Nanobody recognition of an HTH AsnC-type domain-containing protein

The target is an HTH AsnC-type domain-containing protein from the Bacteroidota/Chlorobiota group.

Target sequence: MIHNFHLDSLDKKIINFLNEDARMPFVEVARRCKVSGAAIHQRVAKMEEAGVISGSSLRLNPKGMGYQTCAFIGIQVNLTSTSTHDEVFRKIKKIPEIVECHHISGKYSLLVKLFTRNNEHLKQVIVEQIQSIPEITFTETFISLETGFERELGL

Starting nanobody, numbered sequentially along the chain: QVQLQESGGGSVQAGGSLTLSCAASGYIGNIVGMGWFRQAPGKENEGVAAISGSGRYTTYADSVKGRFTISRDNAKDTVYLRMNSLKPEDTAIYYCASKDLDPGSGRLKMYWGQGTQVTVSS

The predicted pose of the binder on its target:
């Protein structure tokens, strides 16, 4: 649990530089922020301990990896007293093509985002991996024709 | 229009094994998955295991993972549930189910067998 943590202006500058380039050396971050390297180390360590910085990862281009299709699928489920959203999440999480899964309000219970090589691969994932999940009663597929923009939440 | 026939139920002592089978017949062209559910007295249906139409993808309830194995014989349109290390808590009526895609509505429909009793004594 994040407890009593407050981000000051220096903390926000550090986060912004590392969001642009997570591999930026702390000595370079210190130079740009006009503080010591020790100060950067201390602040990053505190943000990691507090859970504000939870890690980093490579940003990959799906098309460069051969994934030409991006889709969203609205999913309706039928749960019993012995079946939970967590169980459905775990089953969906096993599907490597799915990169996001959200429990949403409205017509659908879940919304997933996935990447596939093509429409044939997309059909295979839908029919064989998604629709076969016992709790799922309906799926609706939305093909992303173009990504207008995609960005991280800013400060 | 799919018809499901279960077999292989019975009584066994704790730690024993049973294999259930389910033969699908009739109109099977729309099946996207088959699986097993169980209902113990006074409890609701619990999903036990499921297998995709091709047989490539399986799922299990946490309570049976590592002890039960679902498999499929494509030549006979038959699904099996091999149950090992049985516990008294596994006592239930076991139902075979198919999940079929309704091409008209796009909804997924469940069809059920009549059930087979499995009793595990201590």
């Amino acid at each position: 649990m994040i407890h009593n943590f407050h981000l000051d202006s220096l903390d926000k500058k550090i986060i912004n530089f590392l969001n642009e380039d997570a591999r930026m050396p702390f000595v370079e971050v210190a130079r740009r922020c006009k503080v010591s390297g020790a100060a950067i180390h201390q602040r990053v360590a505190k943000m990691e301990e507090a859970g504000v910085i939870s890690g980093s990862s490579l940003r990959l281009n799906p098309k460069g990896m051969g994934y030409q299709t991006c889709a969203f699928i609205g999913i309706q489920v039928n749960l019993t007293s012995t079946s939970t959203h967590d169980e459905v999440f775990r089953k969906i999480k096993k599907i490597p093509e799915i990169v996001e899964c959200h429990h949403i309000s409205g017509k659908y219970s879940l919304l997933v985002k996935l990447f596939t090589r093509n429409n044939e691969h997309l059909k295979q994932v839908i029919v064989e991996q998604i629709q076969s999940i016992p709790e799922i009663t309906f799926t609706e597929t939305f093909i992303s024709l173009e990504t207008g923009f995609e960005r991280e939440l800013g400060l | 229009q799919v018809q499901l026939q279960e077999s292989g139920g019975g009584s066994v002592q704790a730690g024993g094994s049973l294999t259930l089978s389910c033969a699908a017949s009739g109109y099977i062209g729309n099946i996207v998955g088959m699986g097993w559910f169980r209902q113990a007295p006074g409890k609701e249906n619990e999903g036990v295991a499921a297998i995709s139409g091709s047989g490539r993808y399986t799922t299990y309830a946490d309570s049976v993972k590592g002890r039960f194995t679902i498999s499929r014989d494509n030549a006979k349109d038959t699904v099996y549930l091999r149950m090992n290390s049985l516990k008294p808590e596994d006592t239930a009526i076991y139902y075979c189910a198919s999940k079929d895609l309704d091409p008209g509505s796009g909804r997924l429909k469940m069809y059920w067998g009549q059930g087979t009793q499995v009793t595990v004594s201590s």

Every complex described here is a computed model, and every binding outcome is a prediction from such models, not a measurement.

1. The mutant Gly53Leu/Leu108Tyr ranks far lower than the starting nanobody, which remains the template. Gly53 in CDR2 only grazes target Glu128. Leu108 in CDR3 lies against target Gln131, Ile136 and Thr137, and its backbone hydrogen-bonds to that of Thr137, a strand residue. A large, polar-tipped ring might disturb this pairing, but the mutant cannot be placed reliably on the target, so its contacts are unknown.

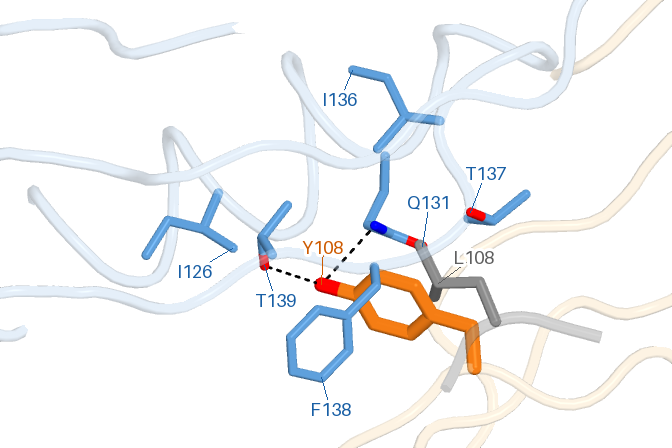
Leu108Tyr near target Gln131, Ile136 and Thr137, with the old side chain gray, the new one orange and target residues blue. These views use one predicted model apiece and draw its polar contacts as dashes; the discussion ignores those that don't recur across predictions.

2. Tyr57Asn/Leu108Asn is predicted to weaken binding greatly. In the template, the ring of Tyr57 in CDR2 rests on Glu128 and Gln129 of a target helix. Asparagine offers less nonpolar surface than either residue it replaces, so it may cover both this helix and target Ile136 poorly. No dependable binding arrangement emerges, and either change could be responsible.

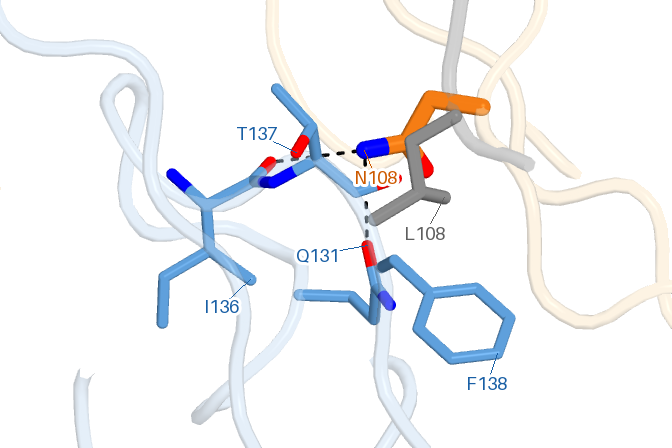
Leu108Asn beside target Gln131, Ile136, Thr137 and Phe138.

3. Gly53Trp/Arg56Met ranks about level with the template and is not kept. Both positions lie at the rim, in CDR2. Tryptophan brushes target Glu128 no more than glycine does, while methionine gives up the arginine's faint contact with target Gln124. Position 53 evidently has room for a large side chain, which suggests that the first mutant suffers mainly from Leu108Tyr.

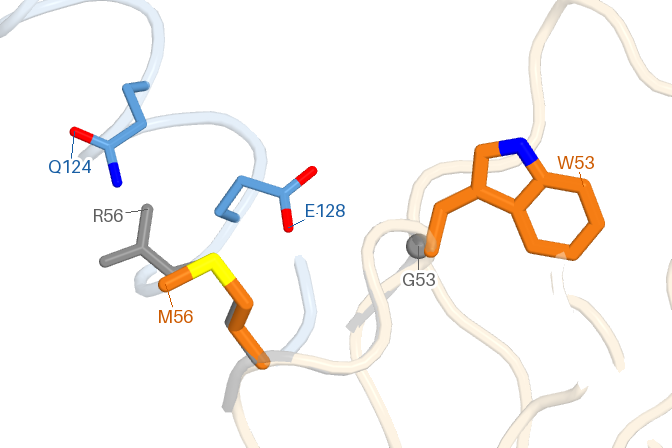
Gly53Trp and Arg56Met with target Gln124 and Glu128.

4. Gly53Asn/Lys99His/Arg107Tyr is expected to hurt badly, and its position on the target is uncertain. Besides the rim glycine, it replaces two well-engaged CDR3 residues. Lys99 hydrogen-bonds to the backbone of target Gln131, Ile133, Pro134 and Ile136, where a helix gives way to a loop. Arg107 hydrogen-bonds to target Gln76 and leans on target Phe138. Lysine's flexible chain and ammonium tip suit a cluster of backbone oxygens, which the shorter histidine probably cannot serve as well, though that change is not tested alone.

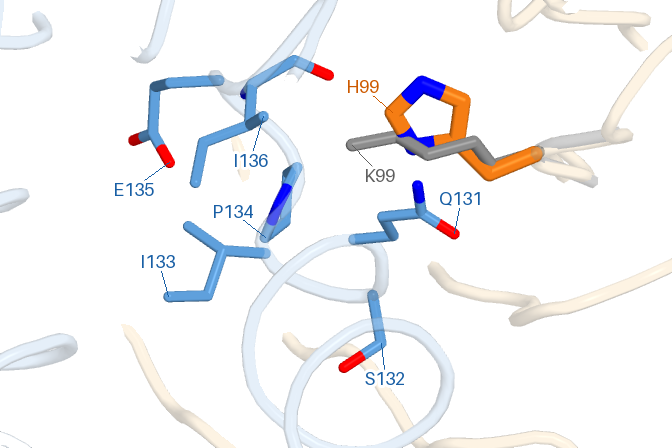
Lys99His, laid onto the template's pose, beside target residues Gln131 through Ile136.

5. With Val32Leu/Lys99Phe, predicted binding is again much weaker. Val32 in CDR1 normally fits against target Val127 and Gln131, where a longer side chain may be crowded. Phenylalanine at 99 has no side-chain donor to offer the target's loop. The model settles on no clear arrangement, but the loss of Lys99, shared with the previous mutant, is a plausible cause.

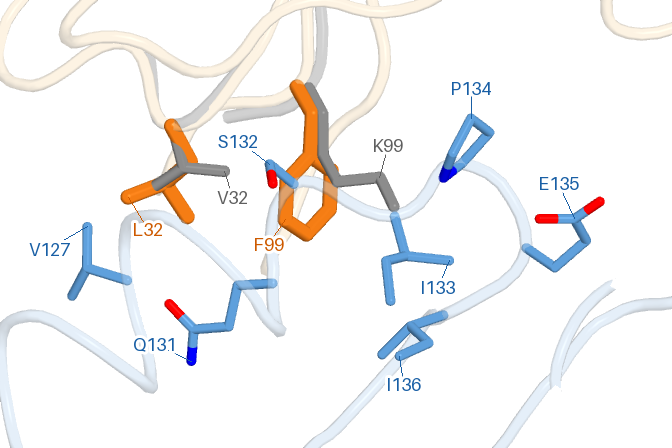
Val32Leu and Lys99Phe, laid onto the template's pose, near target Val127 and Gln131 through Ile136.

6. Arg107Tyr/Leu108Phe ranks well below the template, with no trustworthy placement. Adjacent rings now replace the arginine that reaches target Gln76 and Phe138 and the leucine that meets target Ile136 and Thr137. Phenylalanine preserves the hydrophobic character of position 108, so any harm there would more likely come from shape. Its effect cannot be separated from that of Tyr107.

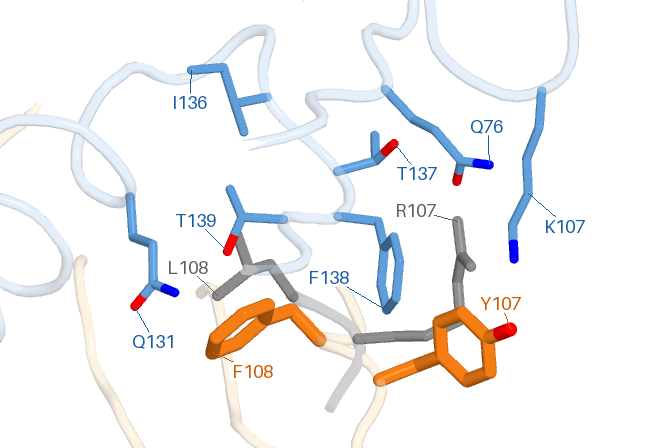
Arg107Tyr and Leu108Phe near target Gln76, Ile136, Thr137 and Phe138.

7. Thr59Val/Gly106Lys is predicted to weaken binding, though less severely. Thr59 in CDR2 has no lasting target contact, and Gly106 in CDR3 merely skims target Phe138. These contacts do not explain the result, and those of the mutant are unresolved. Glycine permits unusual backbone angles, so its loss might alter the turn that presents binder residues 107 and 108.

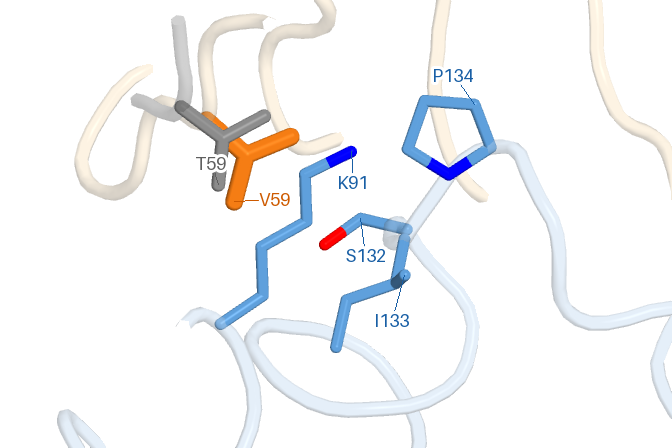
Thr59Val near target Lys91, Ser132, Ile133 and Pro134.

8. Gly33Ala/Gly53Lys is expected to help, and it becomes the template. Gly33 in CDR1 makes no persistent contact, whereas alanine meets target Ser132, apparently filling a small gap with its methyl group. Lys53 brings a positive charge near target Glu128, but touches it as lightly as glycine does and forms no salt bridge. The alanine offers the more visible explanation, although both changes may contribute.

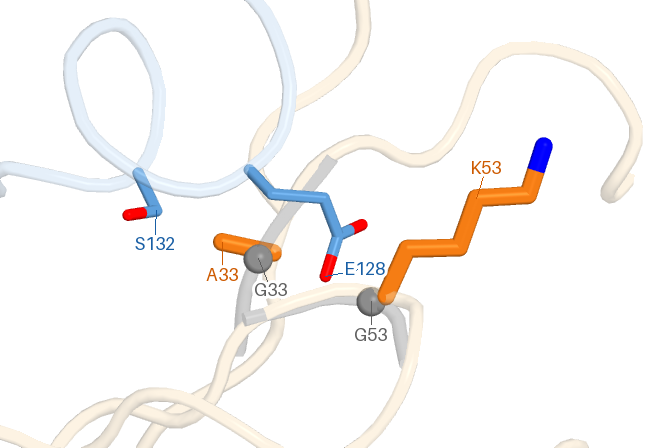
Gly33Ala and Gly53Lys with target Glu128 and Ser132.

9. Ser52Asp/Leu108Val ranks far lower than the new template and yields no convincing complex. Ser52 in CDR2 sits against target Glu128 and hydrogen-bonds to it. Aspartate would replace a hydroxyl donor with a negative charge facing another, a likely source of repulsion. Valine, shorter than leucine and branched nearer the backbone, may also fit less well against target Gln131 and Ile136.

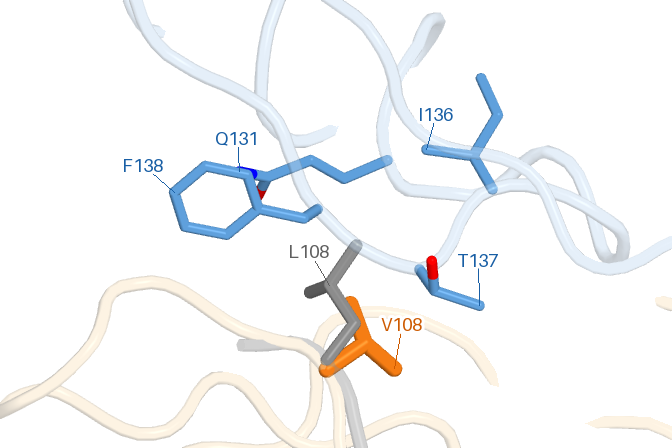
Leu108Val, laid onto the template's pose, near target Gln131, Ile136, Thr137 and Phe138.

10. Ser105Phe/Arg107Lys is expected to hurt. In CDR3, Phe105 loses the serine's slight contact with target Phe138. Lys107 still lies against Phe138, but lacks the arginine's hydrogen bond to target Gln76. Elsewhere, binder Gly106 gains a backbone hydrogen bond with target Thr139, and binder Tyr57 loses one that it makes to target Gln124 in this template. Keeping the positive charge does not preserve the interactions, but with several shifts at once, no single one can be blamed.

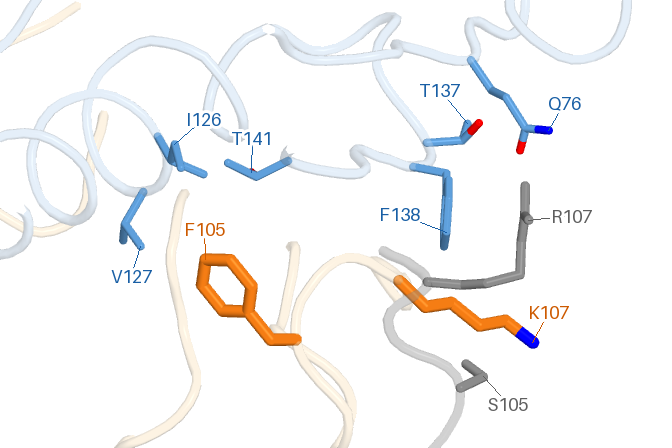
Ser105Phe and Arg107Lys near target Gln76, Thr137 and Phe138.

11. Tyr57Leu/Arg107Gln is predicted to weaken binding sharply, leaving the nanobody's placement in doubt. Leucine lacks both the hydroxyl with which Tyr57 reaches target Gln124 and the flat face that covers target Glu128 and Gln129. Glutamine at 107 is neutral and shorter than arginine, and may fall short of target Gln76. As in the second mutant, losing the ring at 57 coincides with a large drop.

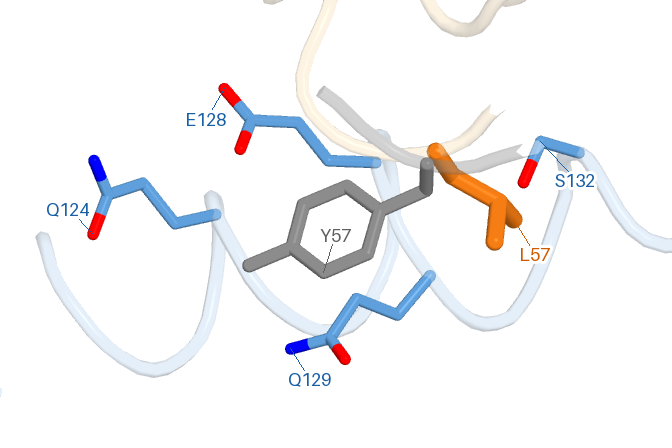
Tyr57Leu near target Gln124, Glu128, Gln129 and Ser132.

12. Gly29Pro/Ser105Thr/Met110Tyr ranks higher and is carried forward. In CDR3, Tyr110 hydrogen-bonds to the backbone of target Pro134, where methionine has no stable contact. Binder Lys99 gives up its own bond and contact with Pro134, so the gain is partly an exchange, and framework Asp62 now touches target Glu87. Pro29 in CDR1 stays clear of the target but may stiffen its loop, while Thr105, like serine, just skims target Phe138. Tyr110 is a plausible contributor, though its effect is not isolated.

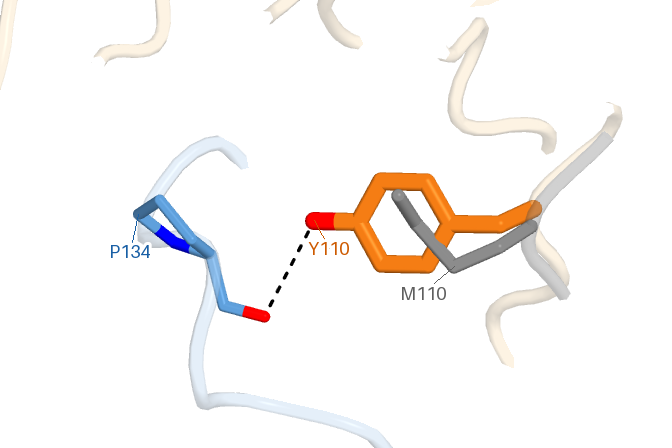
Met110Tyr with target Pro134.

13. Tyr57Phe/Asp100Phe is predicted to strengthen binding and takes over as the template. Phe57 covers target Glu128 and Gln129 just as tyrosine does, so the hydroxyl appears dispensable. Position 100 in CDR3 has no sustained target contact with either side chain. The contacts therefore do not account for the gain, which might arise from a change in loop shape or the removal of a negative charge.

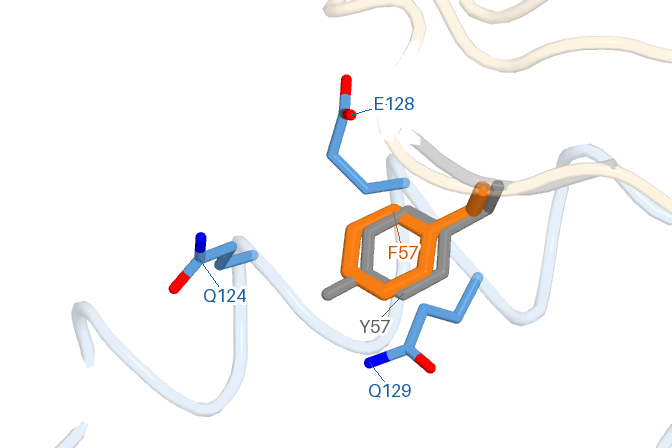
Tyr57Phe with target Gln124, Glu128 and Gln129.

14. Phe57Leu/Leu108Tyr/Tyr110Phe ranks far lower, and its contacts cannot be read with confidence. It removes the ring lying over target Glu128 and Gln129, enlarges the residue beside target Ile136 and Thr137, and deletes the hydroxyl suited to bonding with target Pro134. Leu57 and Tyr108 each appear in an earlier poorly ranked mutant, so this one says little about Phe110 itself.

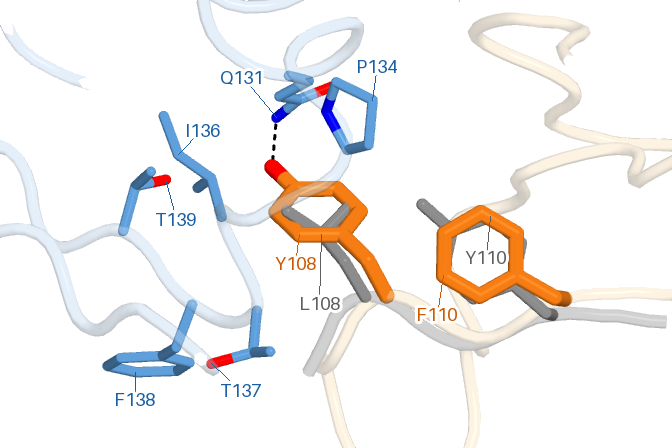
Leu108Tyr and Tyr110Phe near target Gln131, Pro134, Ile136 and Thr137.

15. Val32Ser/Ala33Gln/Arg107Gln is expected to hurt severely, and no well-defined complex results. Serine would withdraw nonpolar surface from target Val127 and Gln131, and glutamine may overfill the space that Ala33 occupies beside target Ser132. The third change removes an arginine that, in this template, hydrogen-bonds to target Thr137 as well as Gln76.

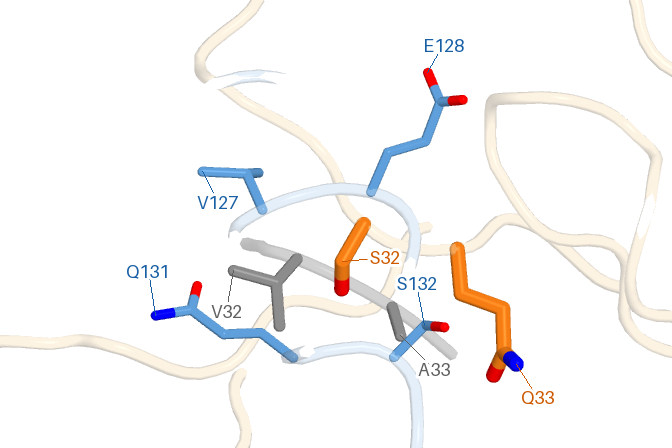
Val32Ser and Ala33Gln near target Val127, Gln131 and Ser132.

16. Phe57Tyr/Arg107Gln leaves predicted binding essentially unchanged, and the template stands. Tyr57 keeps the contacts with target Glu128 and Gln129. Gln107 still rests against target Phe138 but loses the hydrogen bonds to Gln76 and Thr137, which thus seem dispensable here. This points to Leu57 as the likelier problem in mutant 11, and to the CDR1 changes in mutant 15.

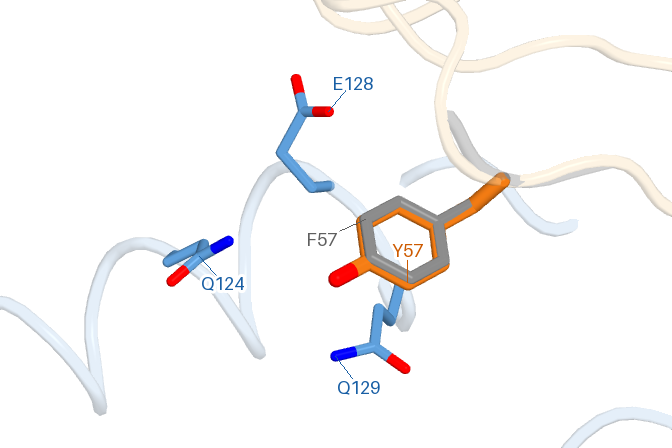
Phe57Tyr with target Gln124, Glu128 and Gln129.

The best design overall is mutant 13, which carries Gly29Pro/Gly33Ala/Gly53Lys/Tyr57Phe/Asp100Phe/Ser105Thr/Met110Tyr. It ranks far higher than the starting nanobody, and its modeled interface is of moderate confidence.

Final sequence: QVQLQESGGGSVQAGGSLTLSCAASGYIPNIVAMGWFRQAPGKENEGVAAISKSGRFTTYADSVKGRFTISRDNAKDTVYLRMNSLKPEDTAIYYCASKFLDPGTGRLKYYWGQGTQVTVSS

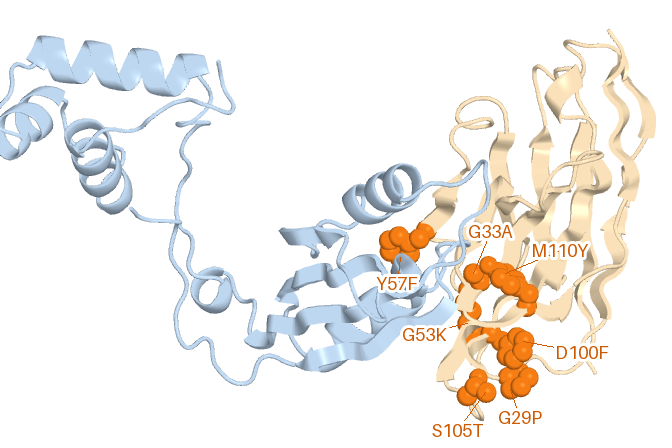
The whole final complex, with the target pale blue, the nanobody pale orange and the side chains that differ from the start as orange spheres.

The predictions favor a binder that follows the target from the helix bearing Val127 and Glu128, around the Pro134 loop, to the strand at Thr137 and Phe138. Along the helix and its end, they favor valine at binder position 32, a small residue such as alanine at 33, and phenylalanine or tyrosine at 57. Binder Ser52 and Ser54 supply hydrogen bonds to target Glu128. The target's loop offers backbone acceptors, met by binder Lys99 and Tyr110, while binder Ala50 lies against Pro134. At the strand, leucine is preferred at binder position 108, since every mutant replacing it ranks far lower, albeit always alongside other changes. Binder position 107 covers target Phe138 with arginine or, in at least one setting, glutamine. Framework contacts extend the site, including a salt bridge from binder Asp62 to target Arg90.

The models argue against an acid at binder position 52, nonaromatic residues at 57, and replacing Val32, Lys99 or Leu108. Because the changes come in groups, these cautions are inferences. The predicted gains all come from mutants that preserve the central contacts while altering their neighbors or residues outside the interface.